The target is a DUF1330 domain-containing protein from the leotiomyceta fungi, possibly one domain of a longer chain. Its binding site is a hydrophobic groove between helix and strands, with charged residues along the rim.

Target sequence: MAKWKHLLDNIPSDFPEDKPVFMLNLLQFYDQAQYPTGSKHSPCSGKEAWVVRYVTEFRRLATEAGGFELAYLGLPASKIVGEDGEKWDAVVLVKYTNIETFRKTLGSDDYAVTAAEHRDAALKDWKLIASTQVIIPE

The starting binder was a 116-residue nanobody: QLQLVESGGGLVQAGGSMRLSCAASGTFEIFAMGWHRQAPGKQRELVAKIFYTSTDYDDSVKGRFTISRDNTKNTVYLQMNSLKVEDTAVYYCAAQVNFFATFDYWGQGTQVTVSS

Numbering runs sequentially along each chain, not by an antibody scheme. Target Trp50, Val51, Val55 and Phe58 lined the helical side of the groove, Phe68, Leu70, Leu73 and Val92 the strand side, and Lys47, Glu48 and Arg59 the rim. Every complex here was modelled, so the outcomes are predictions rather than measurements.

The first variant changed CDR3 asparagine 98 to isoleucine and phenylalanine 99 to valine. Asn98 had grazed target Leu70, while Phe99 lay against target Trp50, Val51, Val55 and Leu73. The model suggested that the pair left affinity lower than before. No reliable pose emerged, but valine may have been too short to replace the ring.

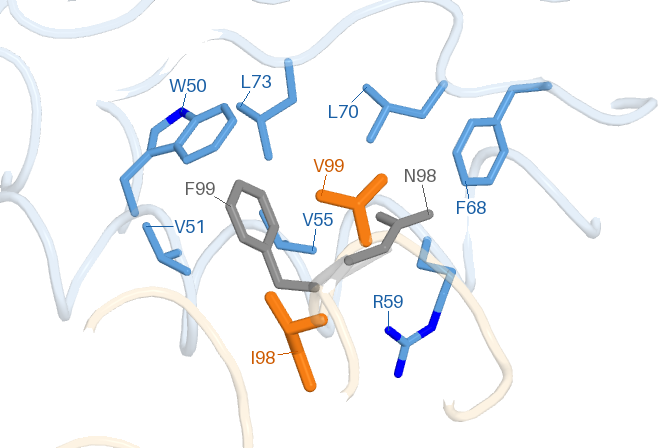
Phenylalanine 99 to valine and asparagine 98 to isoleucine, with old side chains gray, new ones orange, and target residues including Trp50 and Leu70 blue. In every panel, a dashed line is a polar contact in that particular model; the text goes by what most predictions agree on, which may be fewer bonds.

Again from the start, serine 54 went to lysine in CDR2 and phenylalanine 99 to tryptophan. Ser54 had only brushed target Glu48 and Val52, while Phe99 occupied the groove. Binding was expected to be stronger, and this became the running best. Trp99 met target Trp50, Val51, Leu73 and now Leu75, whereas Lys54 found no steady partner. The larger ring was the likelier contributor, though the substitutions were not separated.

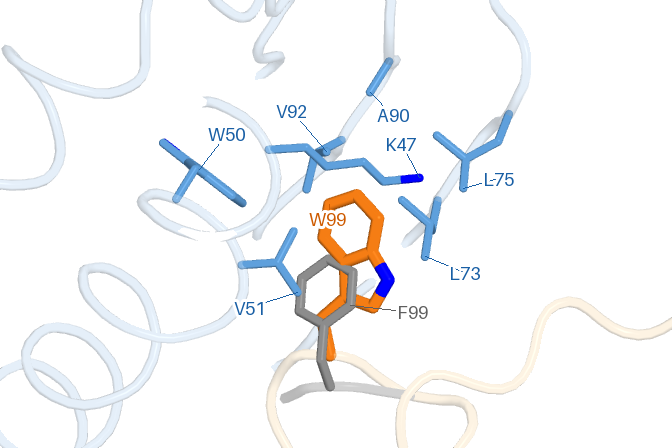
Phenylalanine 99 to tryptophan, with target Trp50, Val51, Leu73 and Leu75.

Next came threonine 53 to serine and tryptophan 99 to phenylalanine. Thr53 had hydrogen-bonded to target Glu48, and Trp99 had reached target Leu75. The predicted interaction suffered. The binder could not be placed with confidence, so lost packing from the smaller side chains was only an inference.

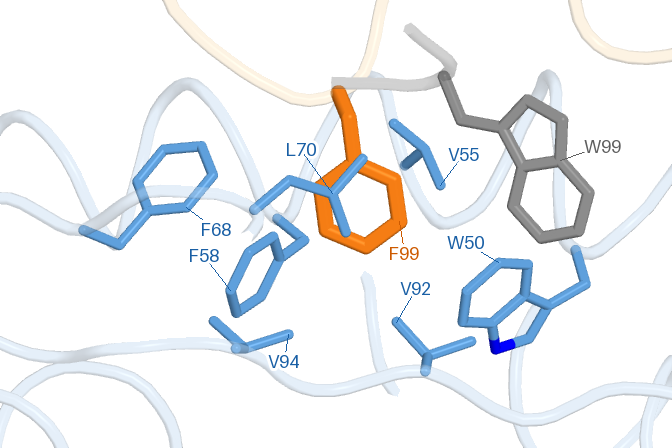
Tryptophan 99 to phenylalanine, with target Trp50, Val55 and Leu70.

Another variant took CDR1 glutamate 29 to methionine and CDR3 alanine 101 to arginine. Glu29 had formed a salt bridge with target Lys47 and touched Leu75, and Ala101 had a backbone hydrogen bond to target Arg59. All told, this variant was predicted to bind far more weakly. It had no dependable pose, but removing an acid and adding a base plausibly suited those two positive target residues poorly.

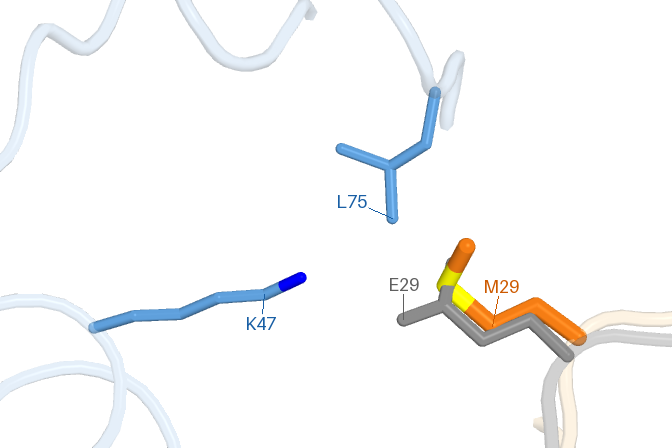
Glutamate 29 to methionine, with target Lys47 and Leu75.

Three aromatics then changed together: phenylalanine 31 to leucine, tryptophan 99 to threonine and phenylalanine 100 to methionine. Phe31 in CDR1 had covered target Val51 and Val52. Beside Trp99 in the groove, Phe100 had nestled among target Trp50, Val55, Phe58, Phe68, Leu70 and Val92. As for binding, the prediction was a far looser hold. No convincing pose formed, perhaps because the replacements offered less broad, rigid hydrophobic surface.

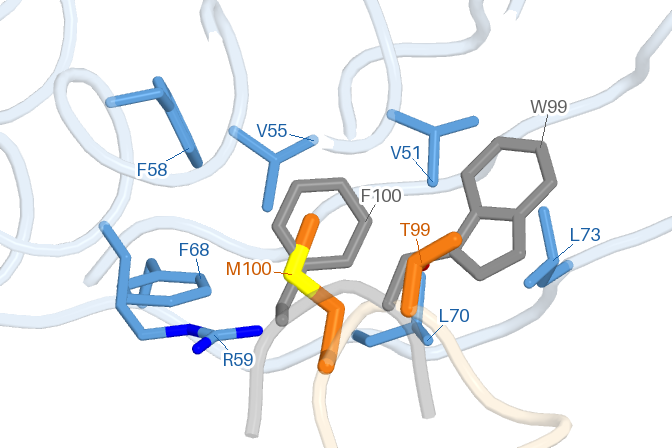
Tryptophan 99 to threonine and phenylalanine 100 to methionine, with target Val55, Phe58 and Phe68.

Glutamate 29 to serine was paired with asparagine 98 to serine. In the running best, Glu29 engaged target Lys47 and Leu75, and Asn98 rested on target Leu70. The model suggested that these substitutions left affinity much lower. The geometry was uncertain, but two serines may simply have fallen short of those partners.

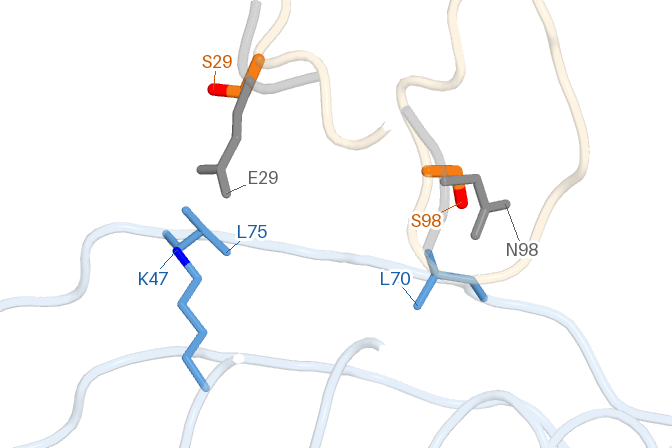
Glutamate 29 and asparagine 98 each to serine, with target Lys47, Leu70 and Leu75.

In CDR2, one variant combined phenylalanine 51 to tyrosine, tyrosine 52 to valine and threonine 53 to asparagine. Binder Phe51 had touched target Val52, binder Tyr52 had spread over target Lys47, Glu48, Val51 and Val52, and Thr53 had bonded to target Glu48. Expected binding was stronger than the running best's, and all three were carried forward.

The new Tyr51 lay against target Glu48 and Val52, while binder Val52 only skimmed the surface and Asn53 made no lasting contact. Binder Lys54 gained a salt bridge to target Glu48, and Phe31 reached target Lys47, although Glu29 lost its bridge to that lysine. The loop may have resettled in a way that let Lys54 pair with the acid, but no single substitution could be credited.

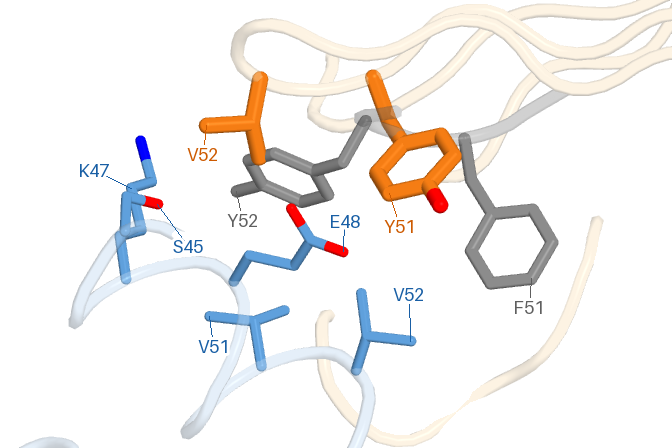
Tyrosine 52 to valine and phenylalanine 51 to tyrosine, with target Lys47, Glu48, Val51 and Val52.

On that background came glutamate 29 to aspartate, methionine 33 to valine and tryptophan 99 to phenylalanine. Glu29 had leaned on target Leu75, Met33 had no steady target contact, and Trp99 had by now added target Phe29, Lys47, Ala90 and Val92 to its neighbours. The modelled interaction suffered badly, leaving no trustworthy pose. A smaller ring probably underfilled the groove, though changes within CDR1 could also have mattered.

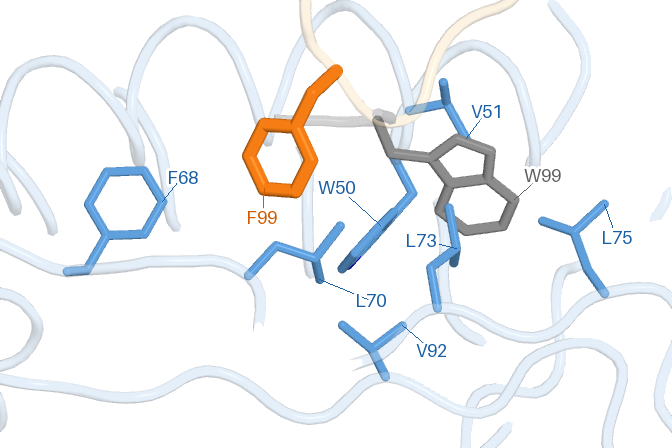
Tryptophan 99 to phenylalanine, with target Trp50, Leu73, Leu75 and Val92.

Glutamate 29 to aspartate was also tried with phenylalanine 100 to tryptophan. Glu29 had touched target Leu75, while Phe100 filled its pocket as far as target Val94 and made a backbone hydrogen bond to target Arg59. Overall, this variant was computed to bind much more weakly. With no secure pose, either an overcrowded pocket or the shorter acid could have been responsible.

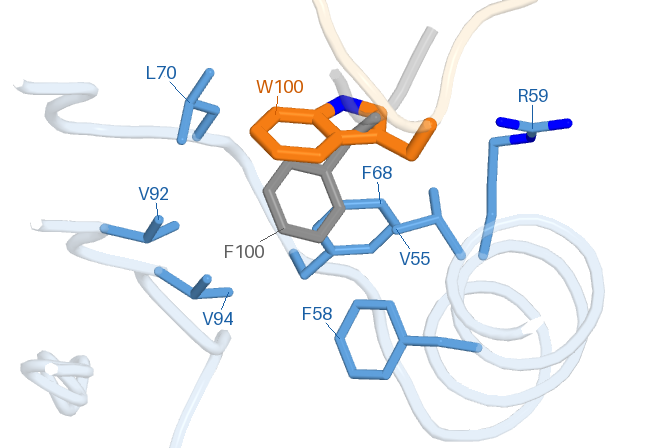
Phenylalanine 100 to tryptophan, laid onto the earlier design's pose, with target Phe58, Phe68 and Val94.

Lysine 54 to serine and tryptophan 99 to phenylalanine followed, altering the partner of target Glu48 and the ring between target Trp50 and Leu75. Here the predicted grip was far looser. The binder's placement was unresolved, but it had presumably given up both a salt bridge and hydrophobic packing.

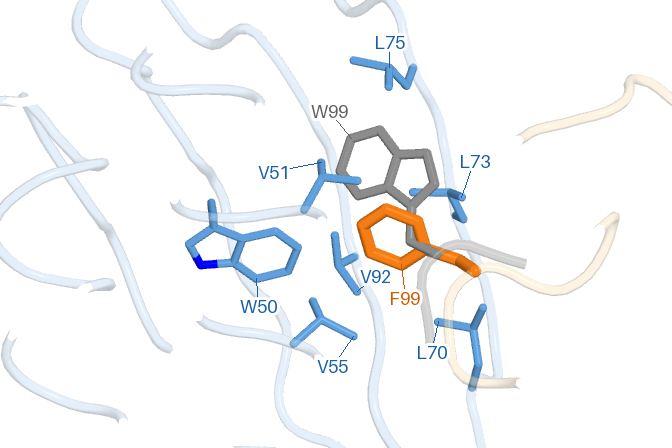
Tryptophan 99 to phenylalanine, with target Trp50, Val51, Leu73 and Leu75.

Within CDR3, tryptophan 99 to phenylalanine was joined by alanine 101 to aspartate and threonine 102 to aspartate. Trp99 had sat in the groove, and the other two had only glanced off target Arg59. The model put affinity far lower than before and gave no clear pose. Any attraction to the arginine apparently failed to offset the smaller ring or the cost of a charge at position 101.

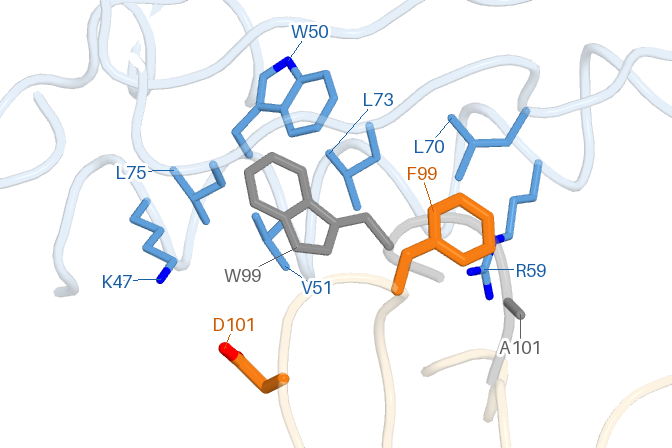
Tryptophan 99 to phenylalanine and alanine 101 to aspartate, with target Trp50, Arg59 and Leu73.

Tryptophan 99 to methionine and phenylalanine 100 to methionine replaced the two rings that shared target Trp50. For this variant, binding was expected to be far weaker than the running best's. Its contacts could not be assigned, but flexible chains probably matched the groove less well than flat rings.

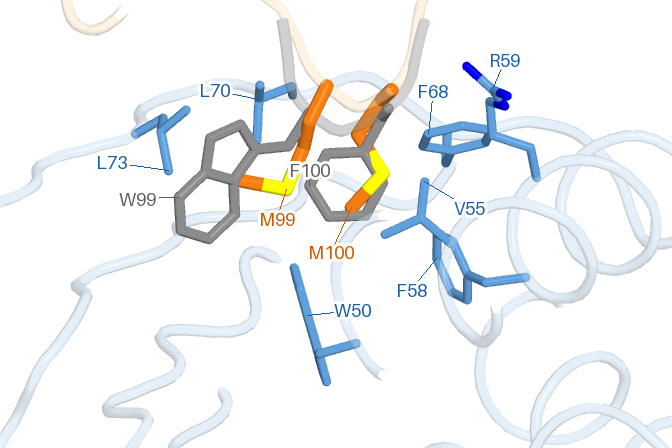
Tryptophan 99 and phenylalanine 100 each to methionine, with target Trp50, Phe58 and Leu70.

Phenylalanine 31 to isoleucine came with phenylalanine 100 to isoleucine. The former ring had covered target Lys47, Val51 and Val52, and the latter had adjoined target Phe58 and Phe68. The predicted interaction suffered greatly, with no well-defined pose. Hydrophobicity alone seemed insufficient, perhaps because a branched side chain lacks a ring's reach.

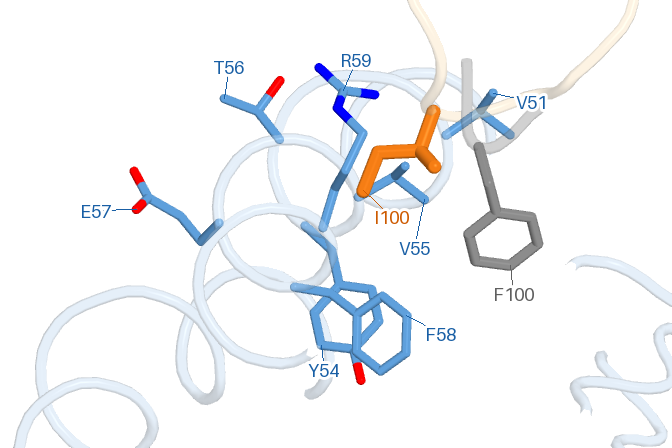
Phenylalanine 100 to isoleucine, laid onto the earlier design's pose, with target Val55, Phe58 and Arg59.

Tryptophan 99 to isoleucine and phenylalanine 100 to methionine again changed both residues in the groove. Taken together, they were predicted to make binding far weaker. No firm pose was found, and lost aromatic packing was again the likely reason.

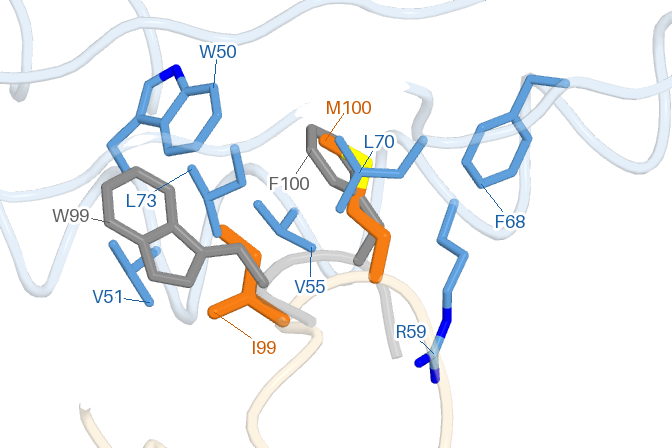
Phenylalanine 100 to methionine and tryptophan 99 to isoleucine, with target Trp50, Phe68 and Leu73.

Binder valine 52 to glutamate was combined with threonine 102 to aspartate. The valine had lightly touched target Ser45 and Glu48, and the threonine target Arg59. With this pair, the modelled hold was tighter, and both were kept. Glu52 formed a salt bridge with target Lys47, and Asp102 another with target Arg59. Turning marginal contacts into charge pairs while retaining the aromatics probably explained the gain, though their shares were unknown.

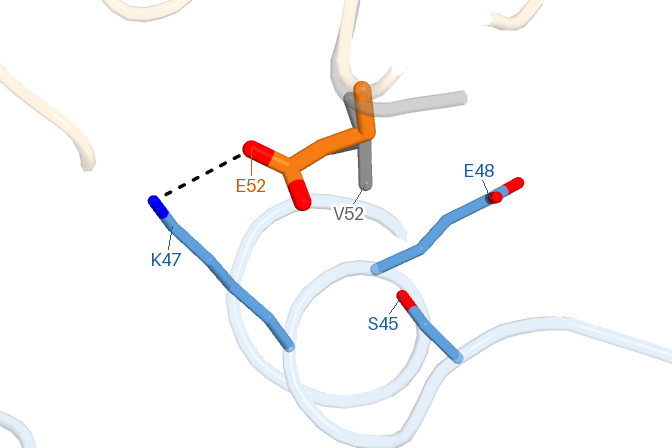
Binder valine 52 to glutamate, with target Ser45, Lys47 and Glu48.

That variant was the best overall, predicted to bind far better than the start, with moderate confidence in its interface. It carried Tyr51, Glu52, Asn53, Lys54, Trp99 and Asp102 as its changes.

Final sequence: QLQLVESGGGLVQAGGSMRLSCAASGTFEIFAMGWHRQAPGKQRELVAKIYENKTDYDDSVKGRFTISRDNTKNTVYLQMNSLKVEDTAVYYCAAQVNWFADFDYWGQGTQVTVSS

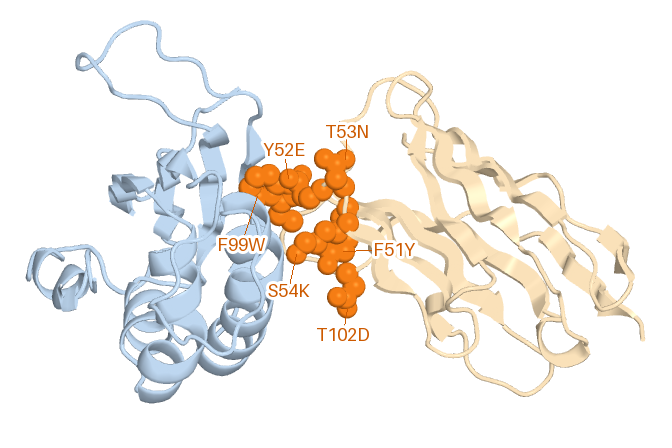
The whole final complex, with the target pale blue, the binder pale orange, and side chains that differ from the start as orange spheres.

For this target, the predictions favored two CDR3 aromatics in the groove, tryptophan at 99 and phenylalanine at 100, supported by Phe31 on the target helix. At the rim they favored complementary charges: binder Glu52 for target Lys47, Lys54 for target Glu48, and Asp102 for target Arg59. Binder Tyr51, Glu29 and Asn98 completed the packing, against target Val52, Leu75 and Leu70 respectively. They disfavored variants that shrank Trp99, replaced Phe100 or Phe31, altered Glu29 or Asn98, or put a charge at 101, although each of those changes was only seen alongside others.